# A two-helix grip on a DinB superfamily protein

Our target is a DinB superfamily protein from Bacteroidota, possibly just one domain of it: MKQLFSSLSSQSNEIENTLLLFKQEQLTWVPETWDGIPGERFSAIEQICHIRDIETDGYHQRIQAILTENNPELASVAGYELAIQRDYKNADLKETITAFQEARKKTIAMIEAIDDEQWNRPAYFEGYGNITLRSLLHFLCSHDLEHLASLRWLLGKMG

Our starting design is a 65-residue minibinder: SNREALALIFEYLDEMRELFQSDDLPEDELEFFARRYARYFTEYGFYDRDEAEELVLEILRGESF

Predicted starting complex, target first:
């Protein structure tokens, strides 16, 4: 599991560094035609708000449930609904990055002392099926990389 | 463009392959991720679901390209 912890830490820094390449006016921009990475059609500011909230409202709740309950059912997060409810397009970039970094530190703290039995604890993840805590955290890594690819694609479209 | 997006998707999948191999993820977990990532290739219309899933699984195993 050593690589997982390294990846969770380095990916949060890569996300921050990528977002700092956007000019203020570029943070809310979306292309007229979406021929990029499949998924949510979010601007850069919406993507970092989404990543923050998936961590806090999604992964923190999911990790806690797997560690304390027997084979819990884990909910998905309604990303588009949250984007509207929490007004992502008007968020402050630096405040949002700070909140994401703190959420990632909490994630790492929650899993830092997990033993082999806990890593193998099962759950049912809505829309994905039967998983373990181990695969849930690797899924978090894939979520980071998915959004990194989307942010890099947005930069290329503007470039 | 689809070319730029595909290049980023292949780079992303290769990063996931390295992570999965470093952590020795079991085969059923690779299959789980292959089913998730197959949609990148089906949404472009070049592959059906079974073809896309097999392609991604080969990439994640280090057997392709």
């Amino acid at each position: 599991m050593k690589q997982l912890f390294s990846s969770l830490s380095s990916q949060s820094n890569e996300i921050e560094n990528t977002l700092l390449l956007f000019k203020q006016e570029q943070l809310t921009w979306v292309p007229e035609t979406w021929d990029g990475i499949p998924g949510e059609r979010f601007s850069a500011i919406e993507q970092i708000c989404h990543i923050r909230d998936i961590e806090t409202d999604g992964y923190h709740q999911r990790i806690q449930a797997i560690l304390t309950e027997n084979n819990p059912e884990l909910a998905s997060v309604a990303g588009y609904e949250l984007a509207i409810q929490r007004d992502y397009k008007n968020a402050d970039l630096k405040e949002t990055i700070t909140a994401f970094q703190e959420a990632r530190k909490k994630t790492i703290a929650m899993i830092e002392a997990i033993d082999d039995e806990q890593w193998n604890r099962p759950a049912y993840f809505e829309g994905y099926g039967n998983i373990t805590l181990r695969s849930l955290l690797h899924f978090l890594c894939s979520h980071d990389l998915e959004h990194l690819a989307s942010l890099r694609w947005l930069l290329g479209k503007m470039g | 463009s689809n070319r730029e997006a595909l290049a980023l998707i292949f780079e992303y999948l290769d990063e996931m392959r390295e992570l999965f191999q470093s952590d020795d993820l079991p085969e059923d977990e690779l299959e789980f991720f292959a089913r998730r990532y197959a949609r990148y290739f089906t949404e472009y219309g070049f592959y059906d679901r079974d073809e896309a899933e097999e392609l991604v699984l080969e990439i994640l195993r280090g057997e392709s390209f």

Let's begin with the site. Its backbone is a target helix that presents R134, S135, H138, F139, C141, S142, L145, E146, A149 and W153. Around this lie the target's N-terminus, the strand residues Y128, I131 and T132, and a loop running from D35 to P38. The binder lays two helices across this surface, with a short loop between them.

The structures and outcomes we will discuss all come from computation, so treat them as plausible predictions that no experiment has checked. Each trial mutates the working design, meaning the best one so far, and is compared with it. Mutations always refer to the binder.

## The far ends of the two helices

The first trial, D23Y, is predicted to diminish binding sharply. Binder D23, at the end of helix 1, rests against target M1 and H138 and hydrogen bonds to both H138 and the backbone of L4. With tyrosine there, the complex has no reliable pose, so we cannot describe new contacts. A bulky ring is probably a poor substitute for a compact carboxylate that can accept a hydrogen bond from the backbone. We keep the aspartate.

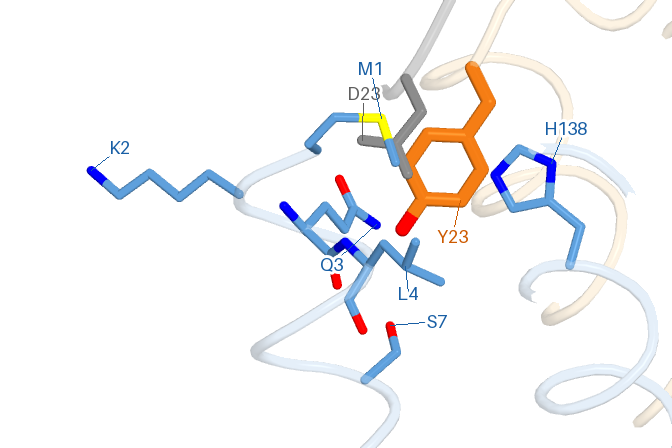
D23Y beside target M1, Q3, L4 and H138, with the old side chain in gray, the new one in orange and target residues in blue. Throughout, dashed lines are the polar contacts of just the one model drawn; some don't hold up in repeat predictions, and the text doesn't count them.

E43P, late in helix 2, is predicted to diminish binding. The glutamate lies against target P38, whereas the proline only grazes D35. More distant contacts disappear too, including the salt bridge from binder E29 to target R134 and the packing of binder F32 on target I131. Proline lacks the backbone NH that a helix uses for hydrogen bonding, so it may disturb how the whole helix sits. E43 stays.

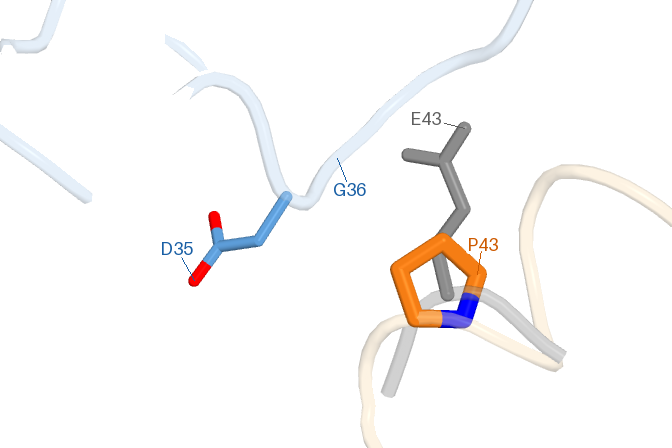
E43P near target D35 and G36, with the old binder laid onto the new pose.

## Along the target's central helix

With M16A, predicted binding diminishes. Methionine reaches from helix 1 to target C141, S142 and L145, and alanine manages only a faint touch on L145. The likely cost is the nonpolar surface that a larger side chain buries in the middle of the interface. We retain M16.

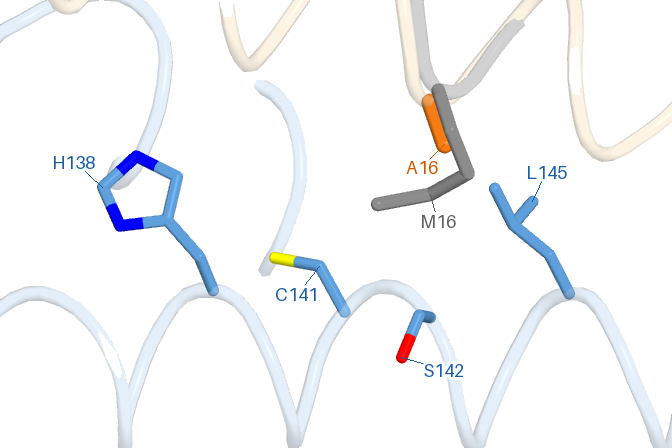
M16A facing target H138, C141, S142 and L145.

One turn along, F20L is predicted to boost binding. Phenylalanine and leucine both pack against target H138, while binder E29 trades its packing on target S135 for a hydrogen bond to it. The smaller side chain may fit more comfortably beside the histidine, though these contacts do little to explain the gain. F20L enters the working design.

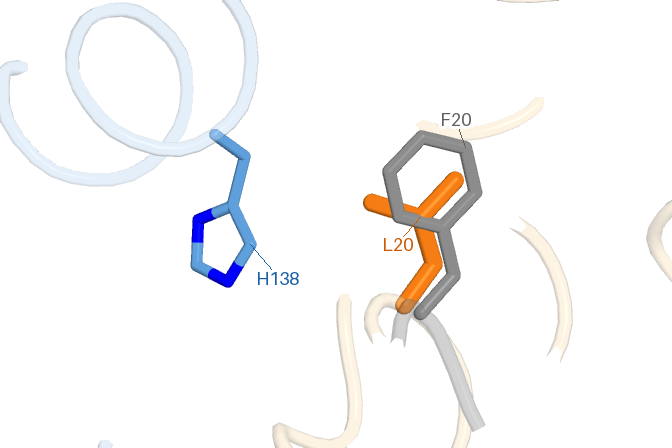
F20L next to target H138.

The pair L25V+F32I brings a predicted boost in binding. In the connecting loop, valine keeps leucine's contacts with target R134 and H138. On helix 2, isoleucine still meets target I131 and F139 but gives up phenylalanine's contact with Y128.

Elsewhere, binder M16 now reaches target H138 and binder D23 settles against target L4. Binder L8 leaves target R152, and we lose the E29 hydrogen bond to target S135 and a salt bridge from binder R36 to target E146. Smaller hydrophobic residues may let the binder seat differently, but we cannot credit either mutation alone. Both are carried forward.

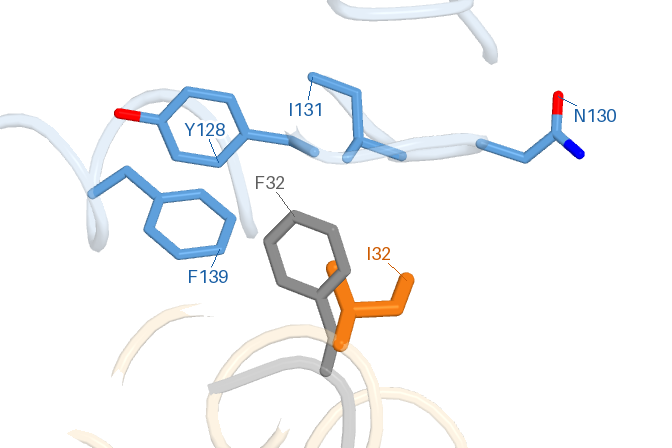
F32I among target Y128, N130, I131 and F139.

## Helix 2 and its polar contacts

R39Q+Y44M leaves predicted binding about the same. Binder R39 forms a salt bridge with target E146 in the starting design, but by now it has no lasting partner, and neither does glutamine. Just past helix 2, methionine preserves the packing of Y44 on target P38 while losing its hydrogen bond to the G36 backbone. Binder D23 also slips off target L4. The G36 bond seems dispensable in this combination, but with no gain we adopt neither mutation.

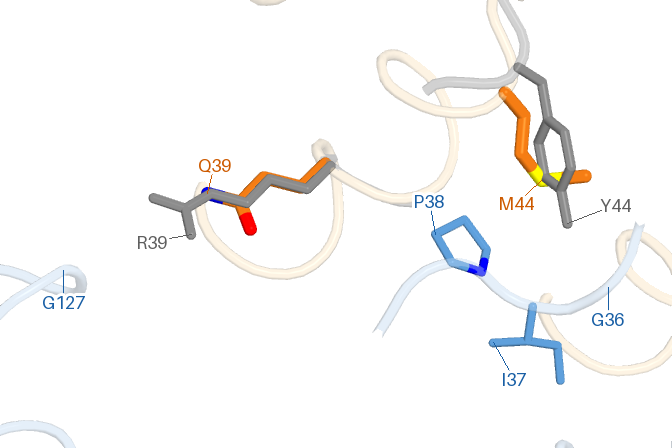
Y44M and R39Q, with target G36, I37, P38 and G127.

For E29Y+Y37E, the prediction is greatly diminished binding. Binder E29, early in helix 2, hydrogen bonds to target T132 and forms a salt bridge with R134. Tyrosine abandons both, instead packing on and hydrogen bonding to S135 and H138. At position 37, glutamate keeps the hydrogen bond to target S142 but loses the ring's packing on F139 and S142.

Binder D23 also loses its hold on target M1 and Q3, and new contacts from binder L19 and F33 evidently do not compensate. This trial alone cannot divide the cost between the mutations. We discard both.

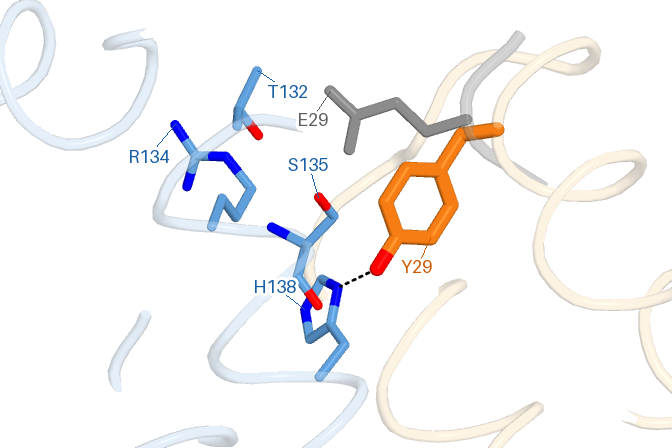
E29Y beside target T132, R134, S135 and H138.

## The middle of helix 1

Y12L is predicted to boost binding. Leucine packs against target L145 and E146, just as tyrosine does, so the contacts offer no clear explanation. Leucine favors helices and makes a natural nonpolar partner for L145, which may be what helps. The working design takes on Y12L.

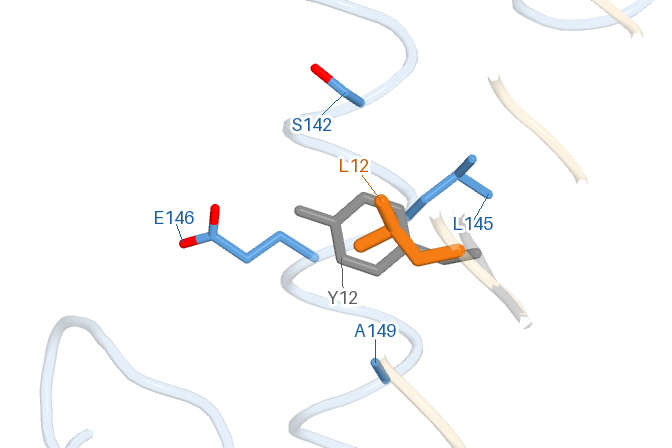
Y12L facing target S142, L145, E146 and A149.

Predicted binding is essentially unchanged by L19V. Leucine spans target Q3, S7, H138 and C141, and the shorter valine keeps Q3 and C141. Next door, binder D23 gains a hydrogen bond to the backbone of target K2, perhaps offsetting the lost packing. The position appears to tolerate some trimming, but we stay with L19.

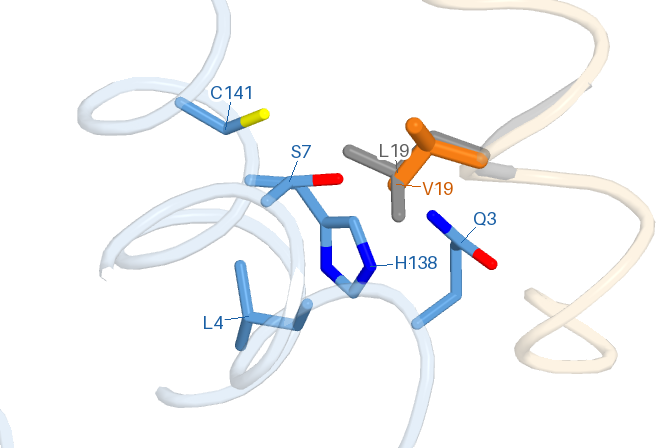
L19V among target Q3, L4, S7, H138 and C141.

## The start of each helix

On its own, E29Y is predicted to diminish binding severely. Tyrosine again packs on target S135 and H138 and hydrogen bonds to the histidine, at the expense of the links to T132 and R134. Helix 1 shifts some contacts as well, with binder M16 leaving target H138 and binder L8 leaving target A149.

So this mutation is costly even without Y37E, whose own effect remains unknown. The charge pairing with R134 probably matters, and the ring may also crowd the area around H138. E29 remains in place.

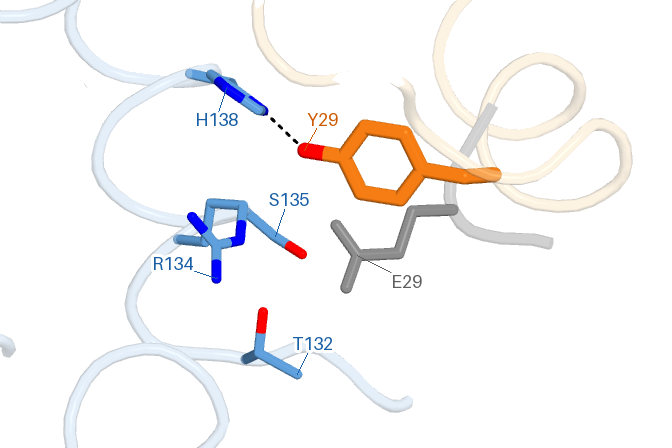
E29Y as a single mutation, with target T132, R134, S135 and H138.

A5R, near the start of helix 1, is predicted to diminish binding by a wide margin. Alanine sits against target G36, where the absence of a side chain allows a close approach. Arginine replaces that contact with a hydrogen bond to the backbone of target D35, and binder L8 loses target A149. The long, charged side chain may simply need more room than there is. We keep the alanine.

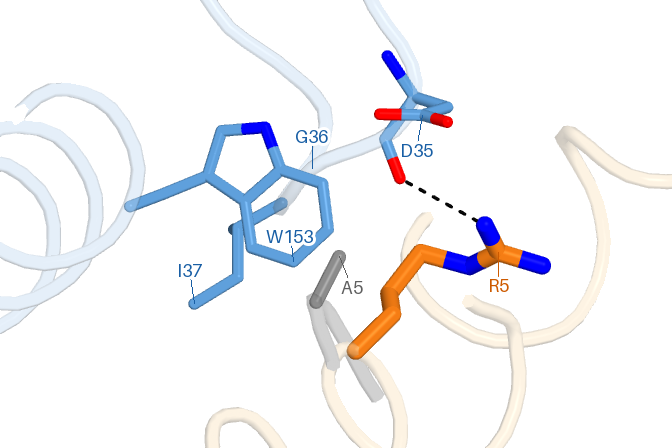
A5R near target D35, G36, I37 and W153.

## Around target E146 and F139

R39L makes no appreciable difference to predicted binding. The arginine only brushes target P38, and leucine finds no consistent partner. Together with the earlier glutamine, this suggests that position 39 now contributes little to the interface. The working design stays as it is.

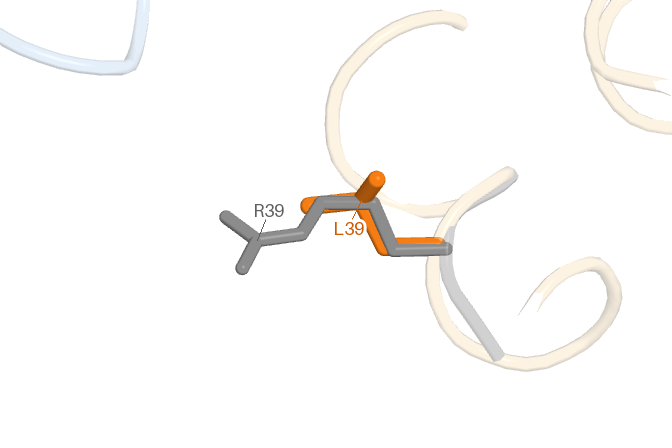
R39L, with no target residue close enough to be drawn.

Its neighbor, Y40L, is predicted to diminish binding strongly. Tyrosine both packs against target E146 and hydrogen bonds to it, while leucine makes only glancing contact with E146 and P38. Binder I9 and E43 also lose target I37 and P38, respectively. Binder R36 picks up a salt bridge to target E146 and a hydrogen bond to S142, but that is not enough. Tyrosine's reach and its hydroxyl probably suit this carboxylate, and leucine offers neither. Y40 is retained.

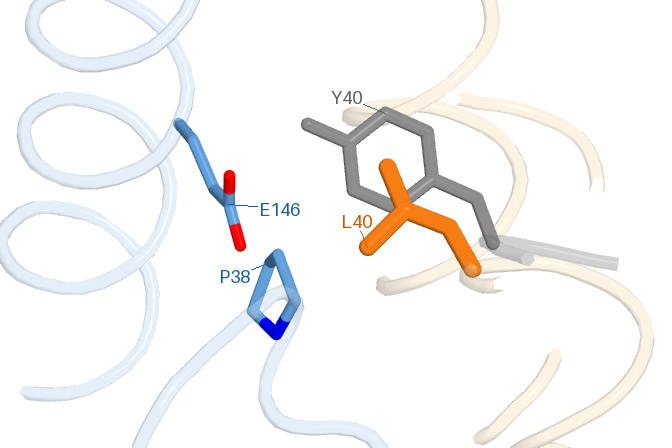
Y40L beside target P38 and E146.

Under M16I+R36H, predicted binding holds roughly steady. Isoleucine keeps target S142 but loses methionine's contacts with H138, C141 and L145. Histidine keeps arginine's packing on target Y128 and F139, without the hydrogen bond to Y128.

The start of helix 1 rearranges too. Binder A5, L8 and I9 lose target G36, A149 and I37, respectively. Binder S1 gains a backbone hydrogen bond to target D35, and binder E4 pairs with target K157 while approaching the like charge of D35. The contacts do not explain why so much change costs so little, and one mutation could be masking the other. Neither is adopted.

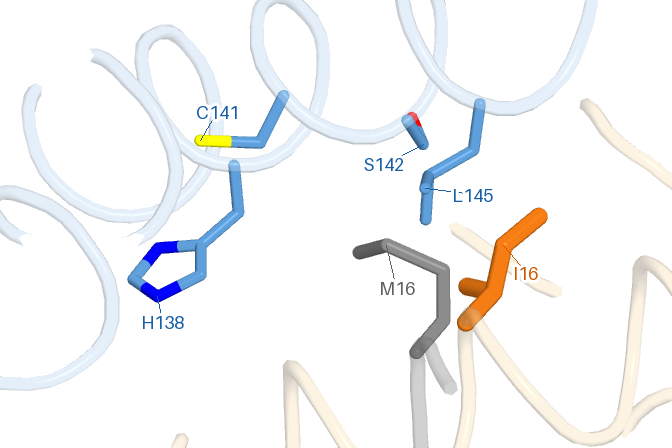
M16I facing target H138, C141, S142 and L145.

## Charged side chains around the rim

E43D has no notable effect on predicted binding. Aspartate rests on target P38 as glutamate does. Side-chain length seems unimportant for this pair, which fits the idea that proline's earlier cost comes from the backbone. We leave E43 in place.

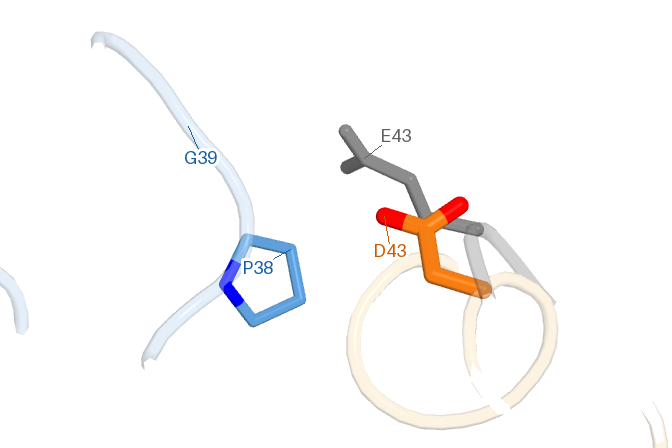
E43D next to target P38 and G39.

D23K is predicted to diminish binding drastically. In the working design, the aspartate nestles against target M1, Q3, L4 and H138, hydrogen bonding to H138 and to the backbones of Q3 and L4. Lysine holds none of these contacts. The start of helix 1 rearranges as it does with M16I+R36H, where predicted binding holds, so the local loss is the likelier cause. Tyrosine and lysine both point to a need for a short hydrogen-bond acceptor here, and D23 stays.

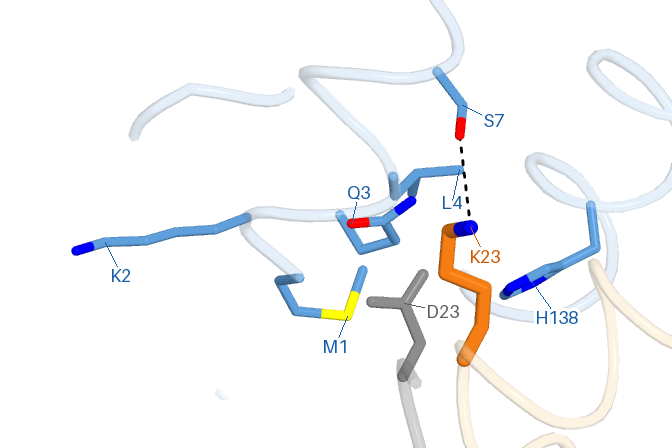
D23K beside target M1, K2, Q3, L4, S7 and H138.

With R36M, predicted binding diminishes steeply. Methionine still touches target Y128 but loses arginine's hydrogen bond to it and the packing on F139. Recall that histidine, alongside M16I, also lacks that bond yet is tolerated. A flat, polar group lying against both aromatic residues may therefore matter more than the bond itself. We keep R36.

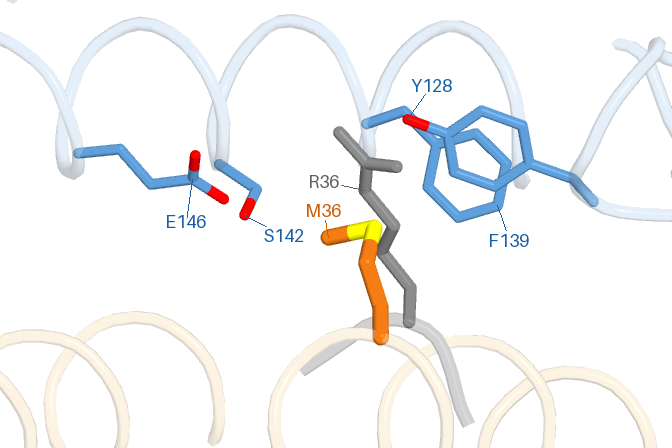
R36M among target Y128, F139, S142 and E146.

## What this target wants

The best design overall carries Y12L+F20L+L25V+F32I. Together these mutations are predicted to boost binding greatly over the starting design, and the interface is modelled with confidence.

Here is its sequence: SNREALALIFELLDEMRELLQSDDVPEDELEIFARRYARYFTEYGFYDRDEAEELVLEILRGESF

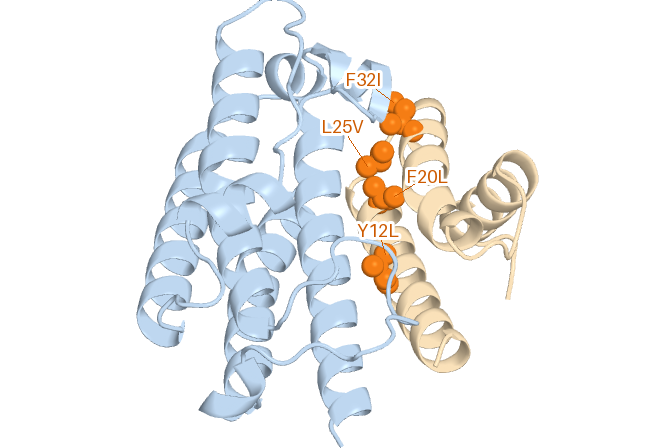
The whole final complex, with the target in pale blue, the binder in pale orange and the side chains that differ from the start as orange spheres.

The predictions favor medium-sized hydrophobic side chains along the target's central helix. Leucine is preferred to an aromatic ring at binder position 12, against target L145, and at position 20, against H138. Binder V25 and I32 are favored as a pair. Position 16 appears to need more bulk than alanine, and position 5 is best kept small against target G36.

Around that core, the predictions favor specific polar partners: binder D23 for the target's N-terminal backbone and H138, E29 for T132 and R134, and Y40 for E146. Position 36 does well with arginine against target Y128 and F139, and possibly with histidine. There is more freedom at position 39, and some at 19, 43 and 44.

The predictions argue against proline at 43, arginine at 5, and swaps that strip those polar positions of their partners. A new hydrogen bond is no guarantee of improvement, since both A5R and E29Y form one and are predicted to diminish binding. This target seems to want a compact aliphatic core, with its polar anchors left intact.